Biochemist: The target is a DUF596 domain-containing protein from Archangiaceae: MNIDKALEDARTSWVKAGADSDIGLWWIADDVRQLKPDASEEEIRRETLRALQPLLSQGLLRAVNLLPGGAYHPWEGSVDEQLARIDSEWARLGRAPDLGDIVWFIGPESQERGRPSSR

The starting binder is a nanobody of 123 residues: QVQLVETGGGLVQPGGSLRLSCTASGFTFSDYSMNWVRQAPGKGLEWLSRISKDGDWTKYADSVKGRFTISRDNAKNTLYLQMNSLQPDDTAVYFCARGGLLLLLLLGVQDSWGQGTQVTVSS

In silico complex, binder last:
């Protein structure tokens, strides 16, 4: 298996999932872990952050928290600050992120789908 | 409003099979990915599987890979979960969840999902 191509395919799928709906950090981390089954959690964390950086920088995914009532609360700060926050919170977990841990991501199409249709 | 009705649960013996259905209304079903989750007695919600809006990709939790198959029929506004090789640990209430609303279900913010369908695997 070509790991670099497999990782690129995974990133494409994350962007598609975010455009389709939402995608959580746990999903992305799990995909990286499946590609590197012998890697330490620290290595999985670093690889996940490395894969996320271009997606956040290009606006293909946006980091959010979900508020009561279903509103999104976008994370503040630069992409680098957001990645540092993810890194810190993940290290503090002492385990792999589970569904709902730390952060979710949405793409532009998911945000647009939440608007009332004008058509 | 989003309405999801889960059916197809029941009592089965270990090794048995069941097929769950989720009928959707109140939104354009074909515009959204769909998920299956479950809640075992006294436990939190566990995500099981997701299918894209047009059905062209799927993802499974490790606990169900190879045993469960998610599918959808957009013409019928229906999501399916084929469950094979069922074991006692699969005993739970099973819920479907629309993409974009799964997080609300996990947070317990609204009870806008269906009542779920009970699956019991027991000898």

Where do they meet?

Structural biologist: The nanobody covers helical target residues, including Lys16, Ala17, Asp20, Trp27 and Arg113, and a loop bearing Ser21 and Asp22. Its leucine-rich CDR3 reaches target strand residues Leu66 and Trp104. Numbering runs sequentially along each chain, without an antibody scheme. Every structure and binding verdict here comes from a computed interface, not a measurement.

Biochemist: The reference is the best design so far, initially the start. The first trial pairs K53S with G99F. Binder Lys53 packs against target Asp20, while Gly99 grazes target Ser21 and Asp22. Would binding remain the same?

Structural biologist: No, it is predicted to decrease. No reliable pose emerges. A phenyl ring may crowd the base of CDR3, but either substitution could be responsible.

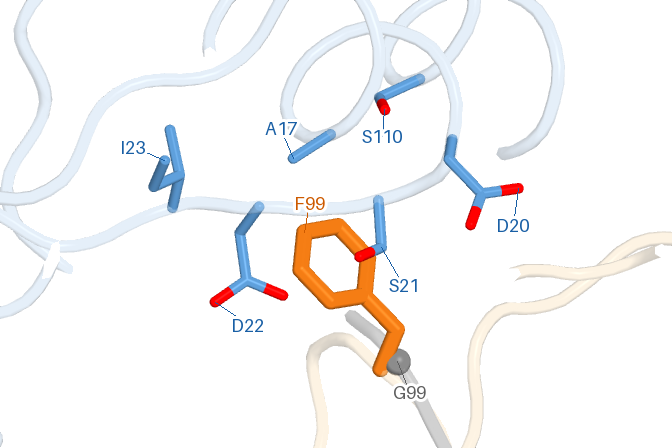
G99F laid onto the reference pose near target Asp20, Ser21 and Asp22, with the old residue gray, the new orange and the target blue. The close-ups each come from a single predicted structure, whose polar contacts are dashed; the text goes by what most predictions agree on, which may be fewer bonds.

Biochemist: In CDR1, Ser33 hydrogen-bonds to target Ser21. Does S33G compromise recognition?

Structural biologist: No, predicted recognition improves, and this becomes the reference. Gly33 only brushes target Asp20, so the contacts don't explain the gain. Perhaps glycine lets the loop settle more comfortably.

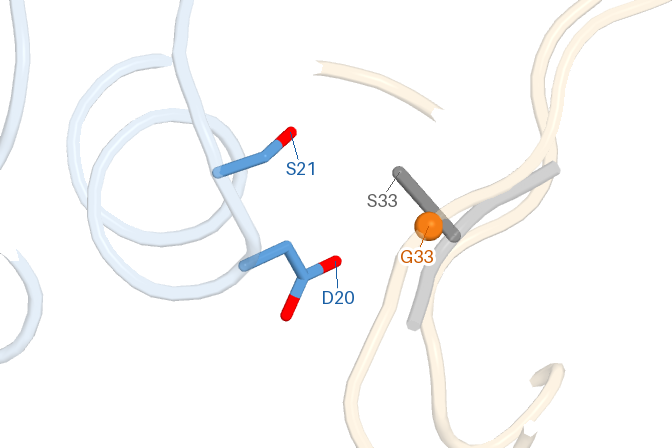
S33G beside target Asp20 and Ser21.

Biochemist: Binder Tyr32 rests against target Arg113. Lys59, in CDR2, lies on target Trp27 and forms a salt bridge with target Asp31. What is expected of Y32A with K59F?

Structural biologist: Binding is likely impaired relative to the reference. Ala32 just reaches target Asp20, and Phe59 meets target Ser13 and Trp27 but cannot pair with a carboxylate. Lost packing and lost charge pairing may both contribute.

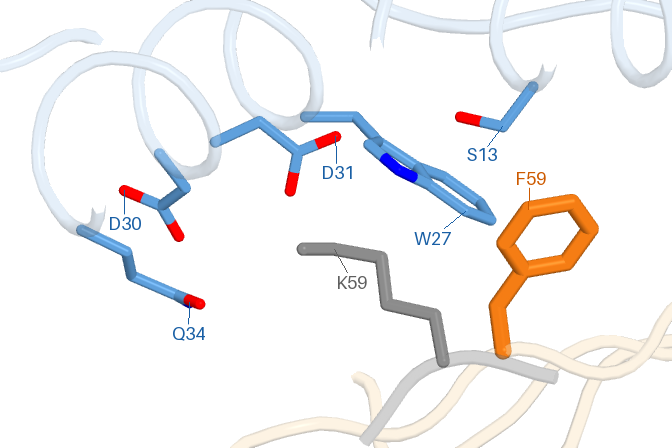
K59F with target Ser13, Trp27 and Asp31.

Biochemist: Binder Asn35 has no steady contact, while Trp57 in CDR2 covers target Ser13, Ala17 and Trp27. Does binding rise after N35V with W57T?

Structural biologist: No, it falls sharply in the prediction, leaving no dependable pose. Threonine probably cannot replace the broad indole surface, though the loss of Asn35 may matter too.

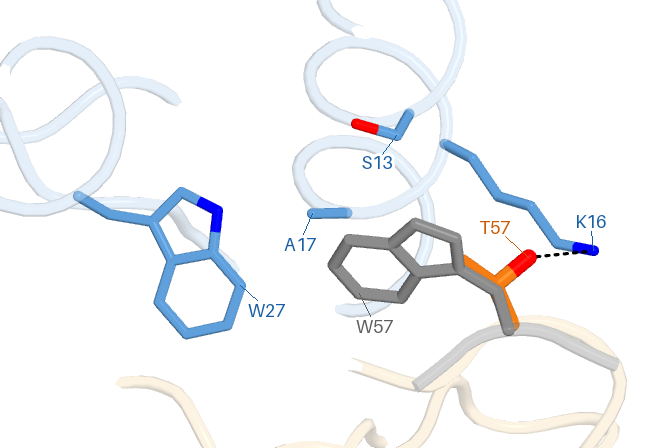
W57T with target Ser13, Ala17 and Trp27.

Biochemist: Back to binder Gly99, lightly touching target Ser21 and Asp22. If G99Y were the only difference, would binding remain the same?

Structural biologist: No, a large decrease is predicted, again without a trustworthy pose. This time the substitution stands alone, suggesting that there is no room for a ring against this target loop.

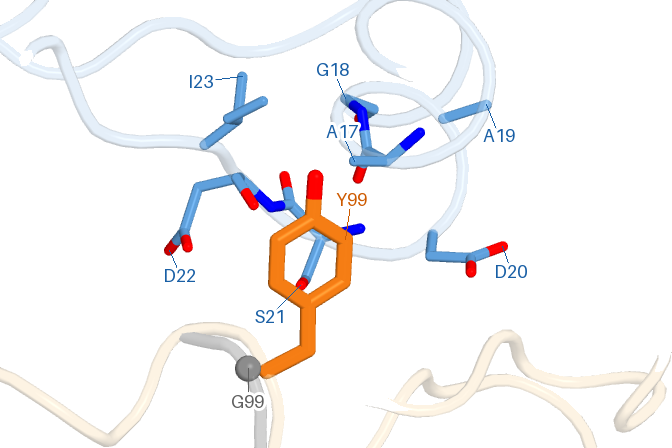
G99Y laid onto the reference pose near target Asp20, Ser21 and Asp22.

Biochemist: In CDR2, Arg50 hydrogen-bonds to target Ser21 and the backbone of Ala17 and Asp22, and leans on target Trp27. In CDR3, Leu104 contacts target Pro68 and Gly69. Does R50W with L104E compromise recognition?

Structural biologist: No, modelled recognition improves greatly, and both are carried forward. The pose shifts. Trp50 lies against target Ala17 and Trp27, Glu104 skims target Gly69, Gly70 and Ser118, and binder Gly33 gains a backbone hydrogen bond to target Asp20. An indole may suit the helical face, and glutamate the polar edge, but this trial cannot divide the credit.

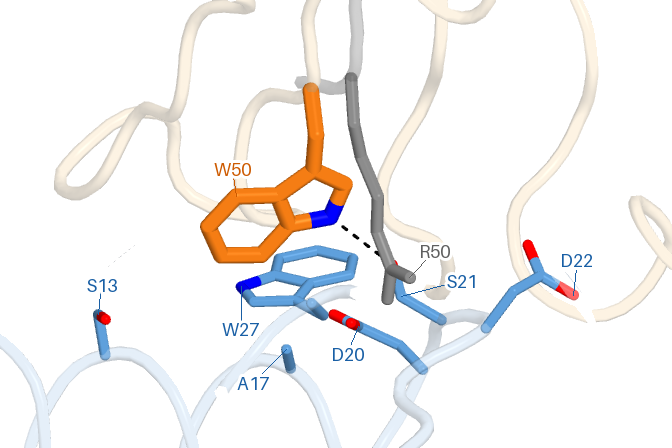
R50W among target Ala17, Ser21, Asp22 and Trp27.

Biochemist: Binder Tyr32 now sits against target Pro116, and Ser112 in CDR3 has no lasting contact. What is the expected outcome of Y32R with S112E?

Structural biologist: Likely improved, giving a new reference. Arg32 packs against target Arg113 and Pro116 despite the like charge, and binder Leu102 gains contact with target Trp104. Glu112 has no steady partner. Arginine's long chain may offer enough packing to offset repulsion, although Glu112 could help indirectly.

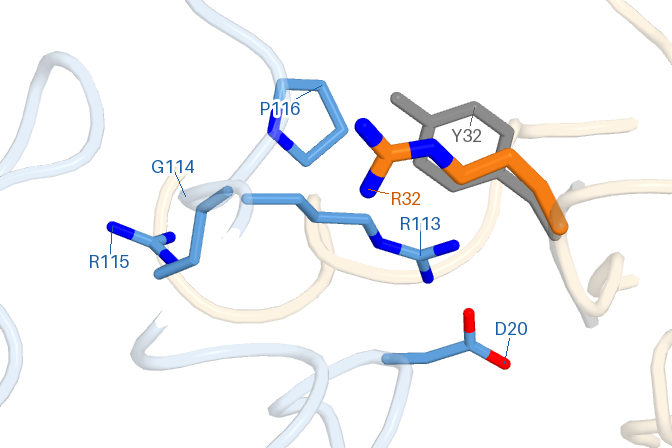
Y32R beside target Arg113 and Pro116.

Biochemist: In this reference, binder Glu104 forms a salt bridge with target Arg115 and a hydrogen bond to the backbone of target Gly69. Does binding rise after E104L?

Structural biologist: No, computed binding falls steeply. Leu104 rests on target Gly70 but can make neither polar interaction, and binder Asp31 loses its backbone hydrogen bond to target Arg113. This isolates the glutamate's value, probably as an anchor for CDR3.

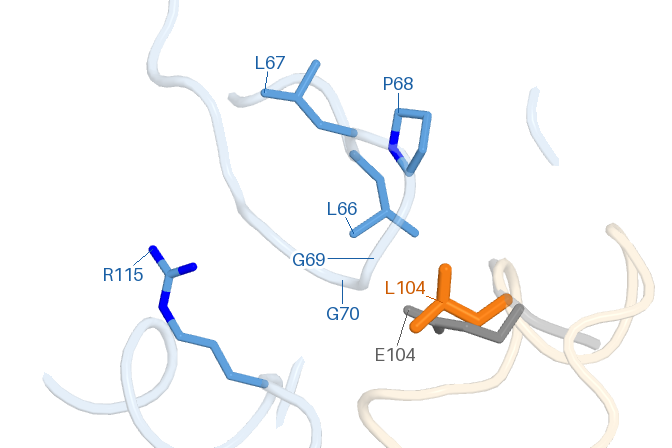
E104L with target Gly69, Gly70 and Arg115.

Biochemist: Binder Arg32 contacts target Arg113 and Pro116. Binder Trp50 covers target Lys16, Ala17 and Trp27 and hydrogen-bonds to target Asp20. With R32Y and W50R, would binding remain the same?

Structural biologist: No, it is predicted to decrease greatly. Arg50 recovers its earlier hydrogen bonds, but the pose shifts, Tyr32 makes only glancing contacts, and binder Asp54 loses its salt bridge to target Lys16. Apparently Glu104 cannot hold the arrangement without the replaced pair.

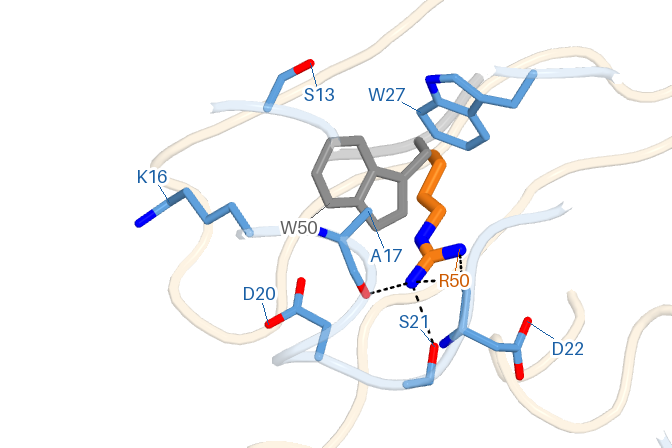
W50R among target Lys16, Ala17, Asp20 and Trp27.

Biochemist: Leu103 in CDR3 nestles among target Leu66, Leu67, Pro68 and Trp104. Does L103T compromise recognition?

Structural biologist: Yes, in the prediction it does. Of those partners, Thr103 keeps only Leu66, and neighbouring binder Glu104 loses its salt bridge to target Arg115. Threonine seems too short and polar for this hydrophobic patch.

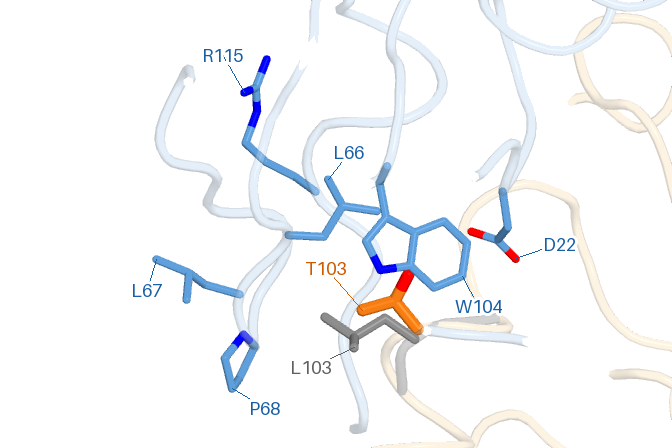
L103T with target Leu66, Leu67, Pro68 and Trp104.

Biochemist: Next come W50R and E104G, removing the indole on target Ala17 and Trp27 and the carboxylate paired with target Arg115. What should we expect?

Structural biologist: Binding is predicted to be severely impaired. The pose shifts, and Gly104 has no stable contact. Arg50 makes hydrogen bonds and even a salt bridge to target Asp20, but these apparently cannot make up for the combined losses.

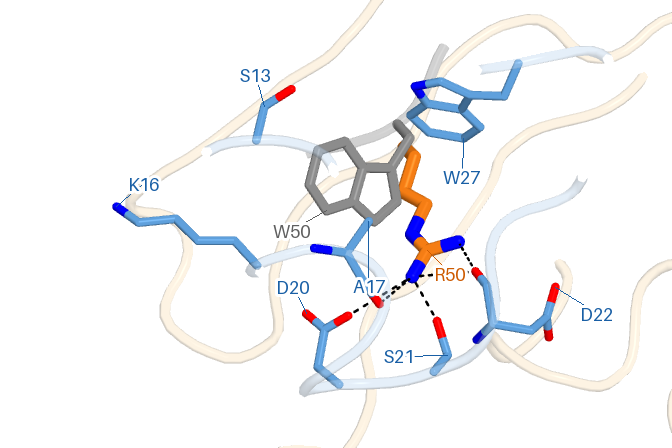
W50R with target Ala17, Asp20, Ser21 and Asp22.

Biochemist: In CDR3, the backbone of Gly100 hydrogen-bonds to target Asp20, Asp22 and Arg115, while Asp111 grazes target Ser118. Does binding rise after G100R with D111T?

Structural biologist: No, predicted binding falls a long way. Arg100 presses against target Asp20 without those hydrogen bonds and brings its charge near target Arg113. Close backbone approach probably needs glycine, though D111T may share the blame.

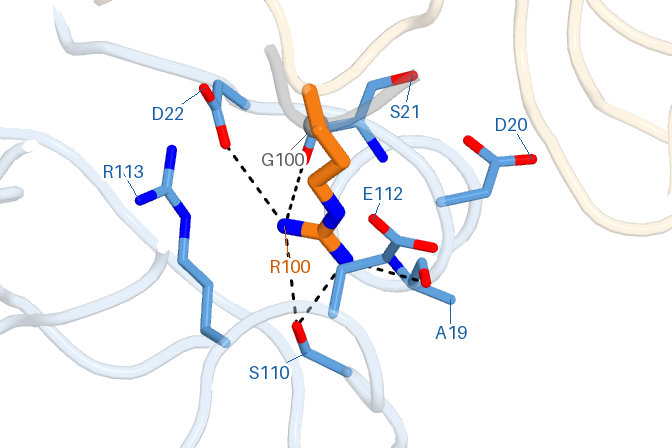
G100R near target Asp20, Asp22 and Arg113.

Biochemist: Suppose R32W were the only change, replacing the arginine lying on target Arg113 and Pro116. Would binding hold steady?

Structural biologist: No, the computed decrease is large. Trp32 keeps both partners and removes the like charge, so its own contacts don't explain this. Its bulk may disturb other regions, since binder Trp50 loses target Lys16 and binder Leu102 loses target Trp104.

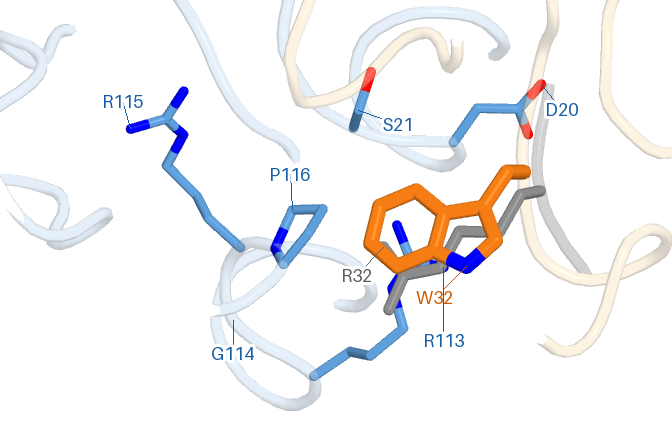
R32W beside target Arg113 and Pro116.

Biochemist: Leu106 in CDR3 only brushes target Leu99 and Gly100. Does L106I compromise recognition?

Structural biologist: No, predicted recognition is essentially unaffected, and the reference stays. Ile106 settles against target Leu99. This lightly engaged position seems to accept either isomer.

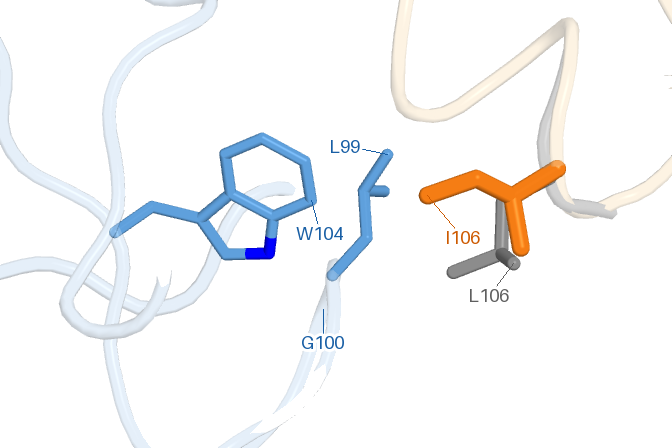
L106I with target Leu99, Gly100 and Trp104.

Biochemist: Binder Lys59 lies along target Trp26 and Trp27, hydrogen-bonds to the latter's backbone, and forms salt bridges with target Asp30 and Asp31. Binder Arg32 still meets target Arg113 and Pro116. What is expected of R32E with K59V?

Structural biologist: Likely much impaired, with no credible predicted pose. Glutamate might seem a natural partner for target Arg113, but the pair obscures its individual effect. Valine lacks lysine's reach and charge, a plausible cost.

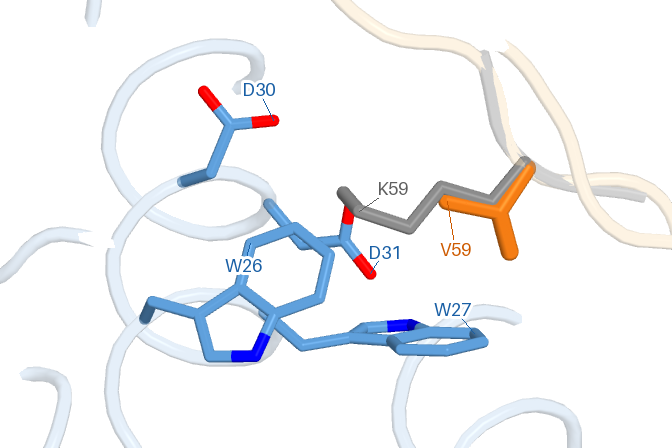
K59V laid onto the reference pose near target Trp26, Trp27, Asp30 and Asp31.

Biochemist: At the base of CDR3, Arg98 contacts target Pro116, and Gly99 skims target Asp20, Asp22 and Pro116. Does binding rise after R98N with G99I?

Structural biologist: No, modelled binding drops sharply. Asn98 has no steady contact, Ile99 meets target Asp22, and the pose shifts. Crowding would fit the other substitutions of Gly99, though losing Arg98 may also hurt.

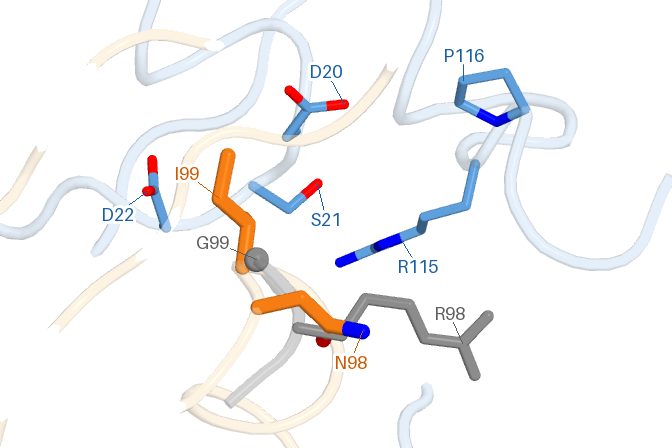
G99I and R98N near target Asp20, Asp22 and Pro116.

Biochemist: Which design ranks best overall?

Structural biologist: The one carrying Y32R, S33G, R50W, L104E and S112E. Its predicted binding is far better than the start's, and its interface is confidently modelled: QVQLVETGGGLVQPGGSLRLSCTASGFTFSDRGMNWVRQAPGKGLEWLSWISKDGDWTKYADSVKGRFTISRDNAKNTLYLQMNSLQPDDTAVYFCARGGLLLELLLGVQDEWGQGTQVTVSS

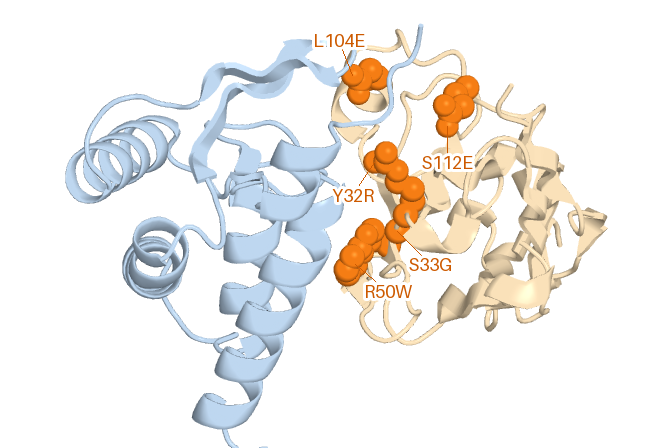
The whole final complex, with the target pale blue, the binder pale orange and side chains that differ from the start as orange spheres.

Biochemist: So what does this target want from a binder?

Structural biologist: In CDR3, the predictions favor glutamate at 104 to pair with target Arg115, and leucine at 103 to fill the hydrophobic patch around target Leu66. In CDR1, they favor glycine over serine at 33 and arginine over tryptophan at 32. Single substitutions support each of these.

On the evidence of paired substitutions, they also favor broad aromatics, binder Trp50 and Trp57, against the helical face, and a long cation, binder Lys59, reaching target Asp30 and Asp31. Binder Gly99 and Gly100 appear to let the backbone approach target Asp20 and Asp22, while binder position 106 takes leucine or isoleucine.

The predictions argue against bulk at binder positions 99 and 100, a short polar residue at 103, and losing the acid at 104. Variants that restore arginine at 50 also fare poorly, however attractive its hydrogen bonds look.